Designing a nanobody against lysozyme

The target is a lysozyme, an enzyme that cuts bacterial cell walls. Its binding site combines strands and loops near the start of the chain with a loop and helix near the end.

Target sequence: MPPGELRMGDLGLDLIRHFEGFESEAYQDSVGVWTIGYGHTSNVRSGMVVTDGEAAQLLRGDVRDSAVAVQRRVEVPMLQQEFDALVSWTFNLGQGNLKASTLLKELNAGEHGKVPNEMRRWTRAGGEILDGLVRRRNSEANLWATGELKFDA

Starting nanobody: QVQLQESGGGLVQAGGSLRLSCAASGRTVILRNAAWFRQTPGKEREFVAAIIGPSGDTLYADSVKGRLTISRGNAKNTVSLQMNVLKPDDTAVYYCAAFRGYNPDELLYWGQGTQVTVSS

All structures and outcomes here are computed, and none is confirmed by experiment. Residues are numbered sequentially along each chain, without an antibody scheme. The binder's recognition loops are CDR1, CDR2 and CDR3, and the incumbent is the best design so far.

Round 1. The binder takes histidine in place of Arg32 (CDR1) and serine in place of Asp57 (CDR2). Arg32 forms a salt bridge with target Glu23 and hydrogen bonds with Tyr27 and Ser30; Asp57 pairs with target Arg135 and contacts Leu130 and Gly132. Are these replacements likely to strengthen binding? Result: No, they are predicted to weaken it. His32 only rests against target Tyr27, and Ser57 makes no lasting contact. Losing the charge pairs probably hurts.

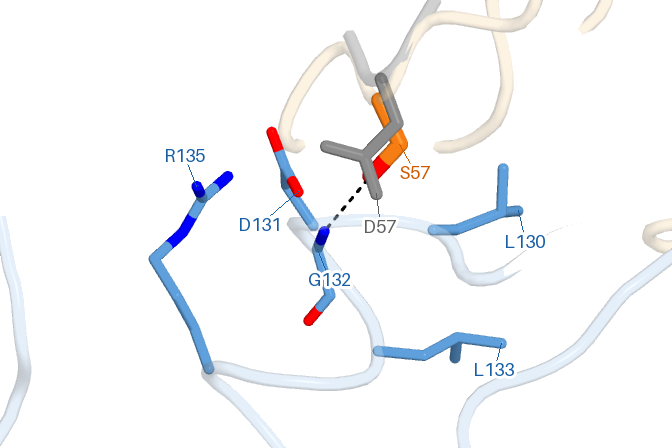
Serine in place of Asp57 near target Leu130, Gly132 and Arg135, with the old side chain gray, the new orange and the target blue. In every panel, a dashed line is a polar contact in that particular model; the text counts only contacts that most of the models share.

Round 2. In CDR3, Arg100 touches target Val31, while Tyr102 lies against target Leu130 and Leu133. Would you expect proline in place of Arg100 and glycine in place of Tyr102 to destabilise the complex? Result: Yes, it is predicted to be greatly destabilised. No reliable binding arrangement emerges. An altered loop shape or the missing aromatic ring could be responsible.

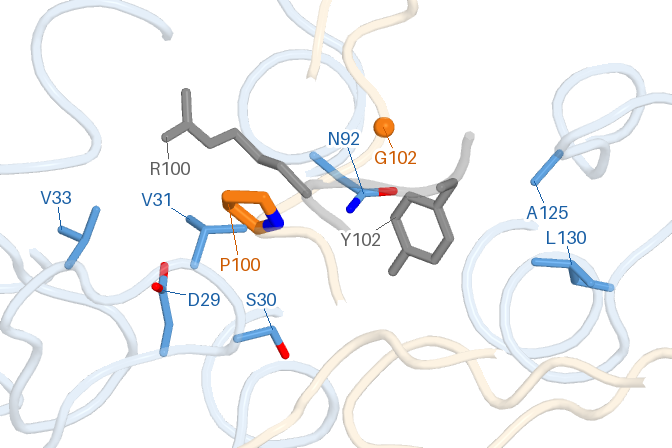
Proline in place of Arg100 and glycine in place of Tyr102, overlaid on the incumbent's pose near target Val31 and Leu130.

Round 3. The binder takes valine in place of Arg32, the partner of target Glu23, and methionine in place of Tyr109, which touches target Val31 from CDR3. How does this variant stack up against the incumbent? Result: Far behind on predicted binding. It cannot be placed on the target with confidence. Valine lacks arginine's charge and reach, though methionine may share the blame.

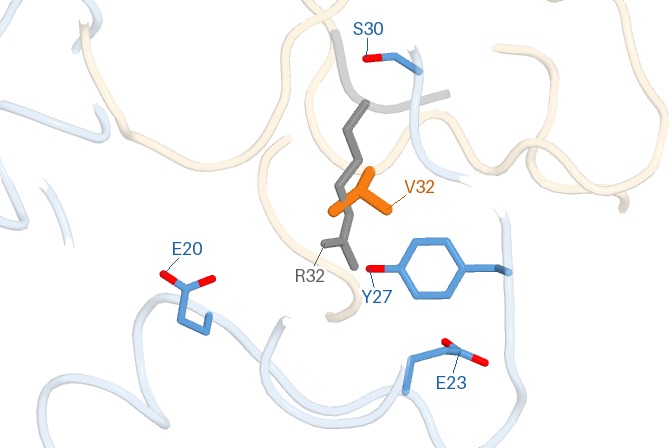
Valine in place of Arg32, near target Glu23, Tyr27 and Ser30.

Round 4. Binder Asp57 contacts target Leu130, Gly132 and Arg135. Is glycine in place of Asp57 predicted to improve on the incumbent? Result: No, it is a large step backward. The binder's placement becomes uncertain. Glycine removes the negative charge facing the target's arginine and may also loosen CDR2.

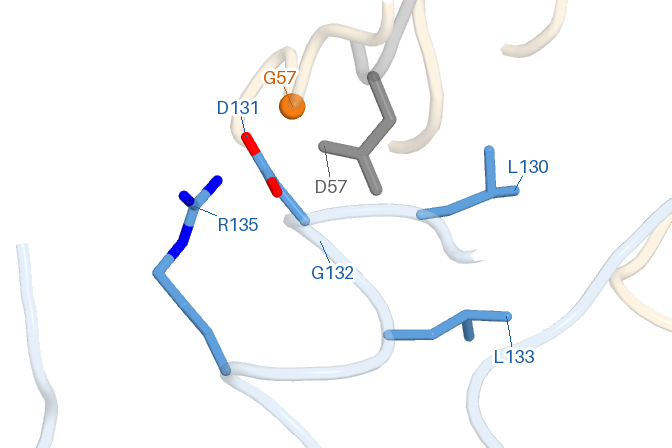
Glycine in place of Asp57, near target Leu130, Gly132 and Arg135.

Round 5. In CDR1, Thr28 hydrogen-bonds to target Gln28 and touches Trp34; in CDR3, Asp105 grazes target Gly126. Is tyrosine in place of Thr28, with threonine in place of Asp105, likely to strengthen binding? Result: No, the predicted effect is neutral, and the incumbent stays. Tyr28 keeps the backbone bond and tryptophan contact but loses the side-chain bond, while Thr105 has no stable partner. The lost contacts seem dispensable.

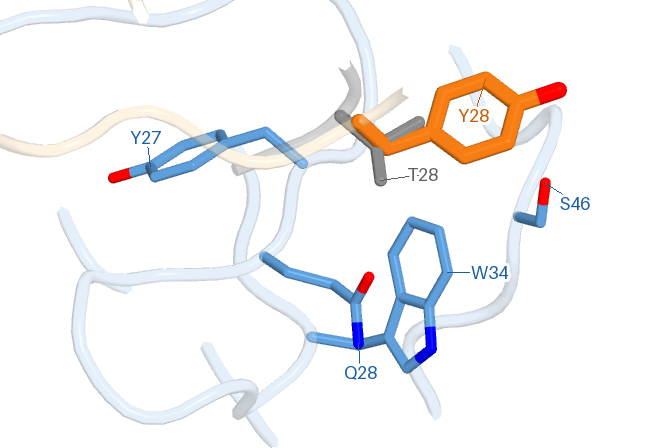
Tyrosine in place of Thr28, near target Gln28 and Trp34.

Round 6. Leu31 in CDR1 sits against target Ser30. Would you expect lysine in place of Leu31 to destabilise the complex? Result: Yes, severe destabilisation is predicted. No dependable pose is found. That modest contact hardly explains so much, so leucine may also support the loop's fold in a way charged lysine cannot.

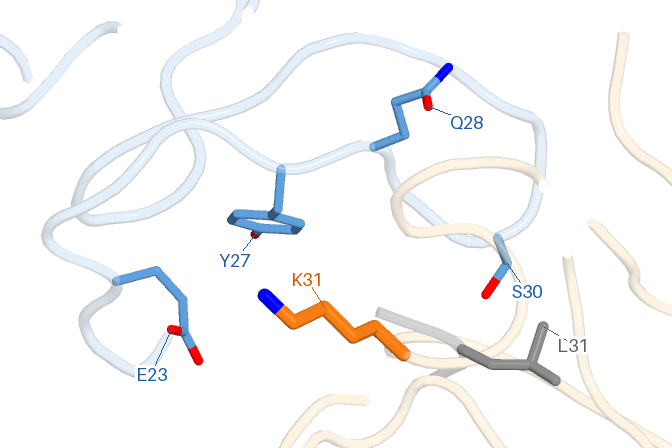
Lysine in place of Leu31, overlaid on the incumbent's pose near target Tyr27 and Ser30.

Round 7. The binder takes phenylalanine in place of Ser55, which brushes target Arg135 from CDR2, and valine in place of Tyr109, which touches target Val31. How does this variant compare with the incumbent? Result: Ahead on predicted binding, and both replacements are kept. Phe55 meets target Phe19 and Val109 retains the valine contact, although binder Arg32 loses its bond to target Tyr27. Aromatic packing is a plausible gain, but neither replacement is tested alone.

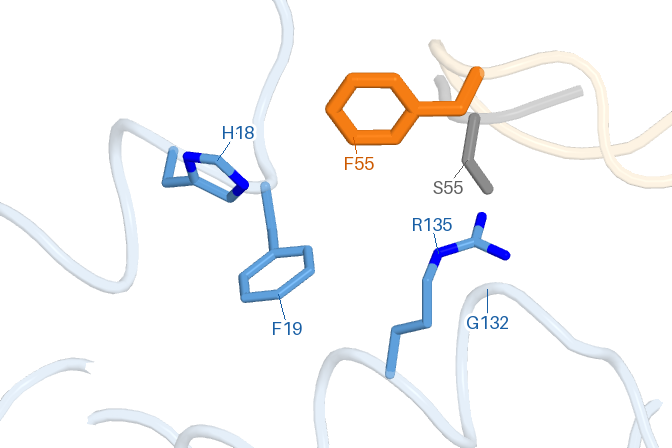
Phenylalanine in place of Ser55, near target Phe19 and Arg135.

Round 8. Binder Thr28 bonds to target Gln28 and leans on Trp34. Is glycine in place of Thr28 predicted to be an improvement? Result: Yes, and it carries forward. Gly28 keeps only the backbone bond, but binder Arg27 gains a hydrogen bond to target Gln28, and binder Val2 reaches target Gly32. Added flexibility may let these residues settle closer.

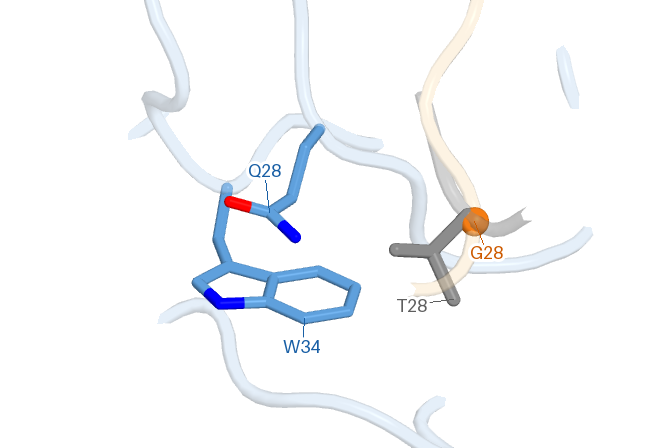
Glycine in place of Thr28, near target Gln28 and Trp34.

Round 9. Ile30 in CDR1 touches target Glu23 and Tyr27 and bonds to the Gln28 backbone; binder Val109 touches target Val31. Is arginine in place of Ile30, with tyrosine in place of Val109, likely to strengthen binding? Result: No, weaker binding is predicted. Both positions keep their partners, and Arg30 forms a salt bridge with target Glu23, but binder Val2 loses target Gly32. The bridge may add little because binder Arg32 and Lys76 already pair with that glutamate. Restoring tyrosine could also cost something.

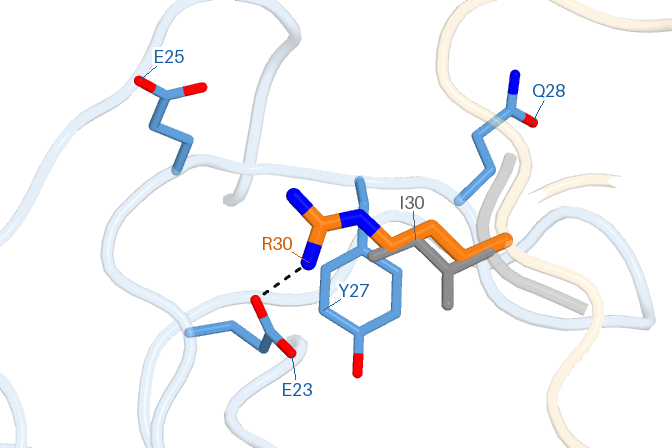
Arginine in place of Ile30, near target Glu23, Tyr27 and Gln28.

Round 10. Binder Gly28 bonds to the backbone of target Gln28, while Leu107 in CDR3 has no persistent target contact. Would you expect threonine in place of Gly28 and proline in place of Leu107 to destabilise the complex? Result: No, it is predicted to be greatly stabilised, and both are kept. Thr28 recovers its contacts, while the gains of round 8 and a salt bridge from binder Arg100 to target Asp29 disappear. Pro107 stays off the target, yet binder Tyr102 and Pro104 now reach target Ala125, and the Tyr102 backbone bonds to target Gly126. Only Pro107 separates this design from that of round 7, so it likely drives the gain, perhaps by shaping CDR3.

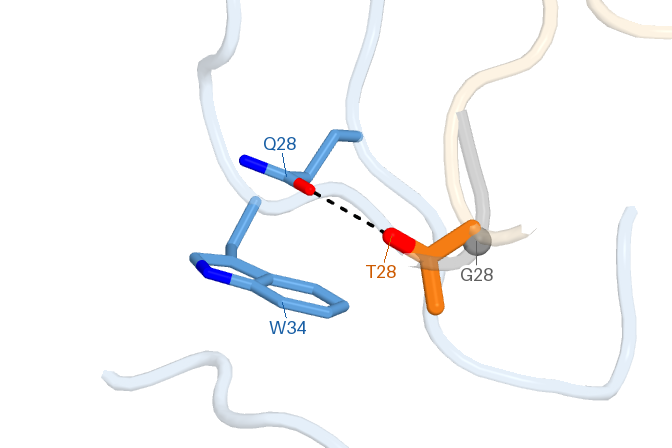
Threonine in place of Gly28, near target Gln28 and Trp34.

Round 11. The binder takes glutamine in place of Asn33 (CDR1), which hydrogen-bonds to target Ser30, and tyrosine in place of Leu108 (CDR3), which touches target Val31. How does this variant stack up? Result: Behind the incumbent on predicted binding. Both contacts survive, but binder Val29, Asp105 and Val109 lose target Gln28, Gly126 and Val31, respectively. The larger side chains may nudge the loops out of position.

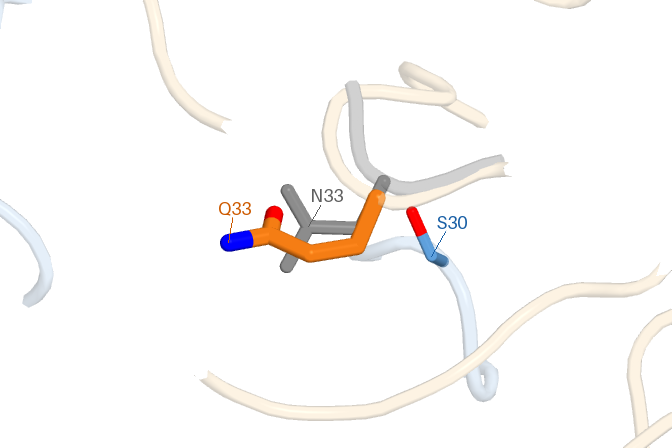
Glutamine in place of Asn33, near target Ser30.

Round 12. Binder Arg32 bonds to target Glu23, Tyr27 and Ser30, and Ile52 in CDR2 rests on target Leu130. Is tyrosine in place of Arg32, with alanine in place of Ile52, predicted to be an improvement? Result: No, it is a major step backward. Tyr32 keeps those partners but trades the salt bridge for a hydrogen bond, and Ala52 scarcely reaches the leucine. Lost charge and lost packing may both contribute.

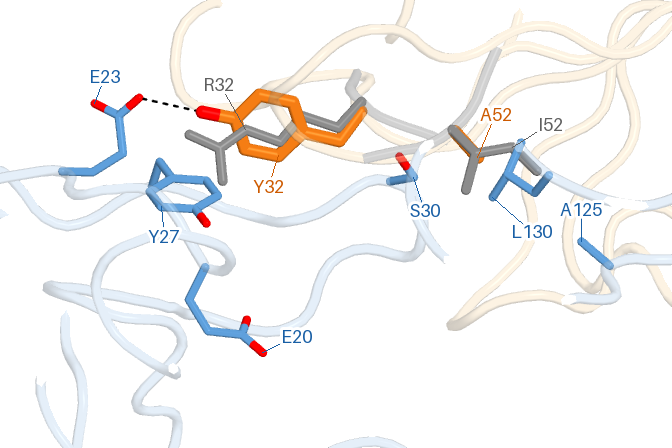
Tyrosine in place of Arg32 and alanine in place of Ile52, near target Glu23, Tyr27 and Leu130.

Round 13. Leu59 in CDR2 touches target Ala125, Glu128 and Leu130. Binder Tyr102 nestles against target Ala125, Leu130 and Leu133 and hydrogen-bonds to Asn92 and Gly126. Is arginine in place of Leu59, with isoleucine in place of Tyr102, likely to strengthen binding? Result: No, much weaker binding is predicted. Arg59 keeps only target Glu128, and Ile102 only target Ala125 and Leu133. Binder Pro104 and Asp105 disengage, although Asp57 regains its bond to target Gly132. This largely nonpolar patch probably suits the original pair better.

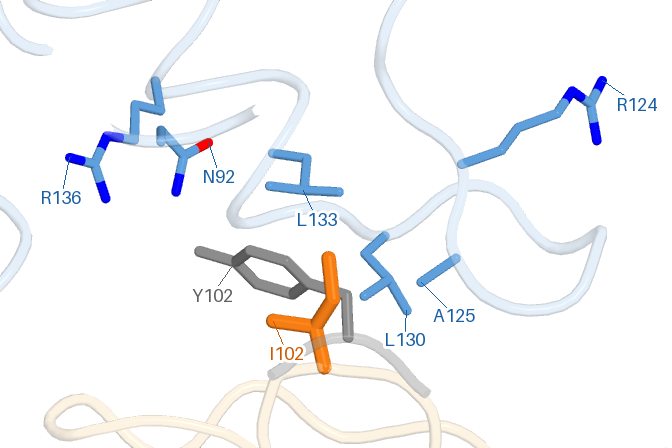
Isoleucine in place of Tyr102, near target Asn92, Ala125, Leu130 and Leu133.

Round 14. Binder Ile52 and Tyr102 both touch target Leu130, with the tyrosine also reaching target Asn92. Would you expect valine in place of Ile52 and alanine in place of Tyr102 to destabilise the complex? Result: Yes, a large loss of stability is predicted. Val52 merely skims target Leu130, as Ala102 does target Ala125 and Gly126. The smaller side chains probably leave gaps.

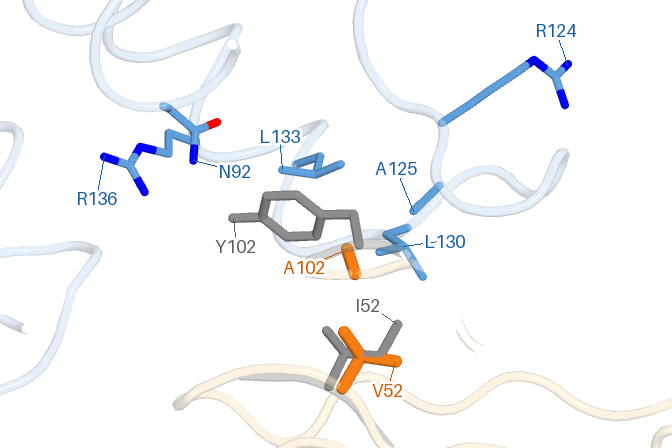
Valine in place of Ile52 and alanine in place of Tyr102, near target Asn92, Ala125 and Leu130.

Round 15. The binder takes methionine in place of Ile52, which sits against target Leu130. How does this variant compare with the incumbent? Result: Behind it on predicted binding. Met52 keeps that contact, but binder Tyr102 loses target Asn92 and Ala125, and binder Arg32 loses its bond to target Tyr27. Isoleucine's branched shape may help position the surrounding residues.

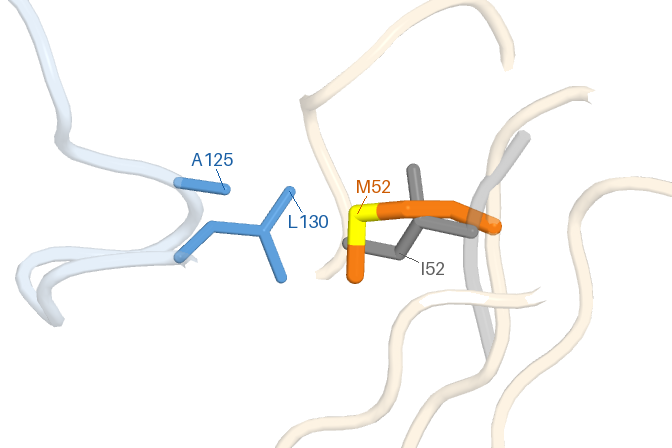
Methionine in place of Ile52, near target Ala125 and Leu130.

The best design comes from round 10 and is predicted to bind far better than the start, with a confidently modelled interface. It carries phenylalanine in place of Ser55, proline in place of Leu107 and valine in place of Tyr109.

Final nanobody: QVQLQESGGGLVQAGGSLRLSCAASGRTVILRNAAWFRQTPGKEREFVAAIIGPFGDTLYADSVKGRLTISRGNAKNTVSLQMNVLKPDDTAVYYCAAFRGYNPDEPLVWGQGTQVTVSS

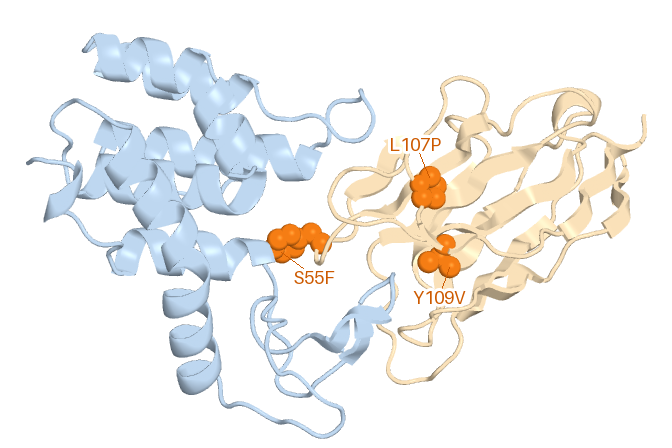
The final complex, with the target pale blue, the binder pale orange and side chains that differ from the start as orange spheres.

The predictions favor a binder whose CDR1 backbone pairs with target Gln28, with a positive Arg32 facing target Glu23 and a negative Asp57 facing target Arg135. Around target Leu130, they favor close nonpolar packing from binder Ile52, Leu59 and Tyr102, whose hydroxyl can also reach target Asn92. Binder Pro107 appears to help indirectly, while aromatic Phe55 and compact Val109 are supported only as a pair. Binder position 28 accepts varied side chains.

The predictions argue against removing the binder's charge at 32 or 57, putting lysine at 31, or reshaping Ile52. Shrinking Tyr102, adding arginine at 30 or 59, and enlarging 33 or 108 also look unfavorable, though that evidence comes only from paired replacements.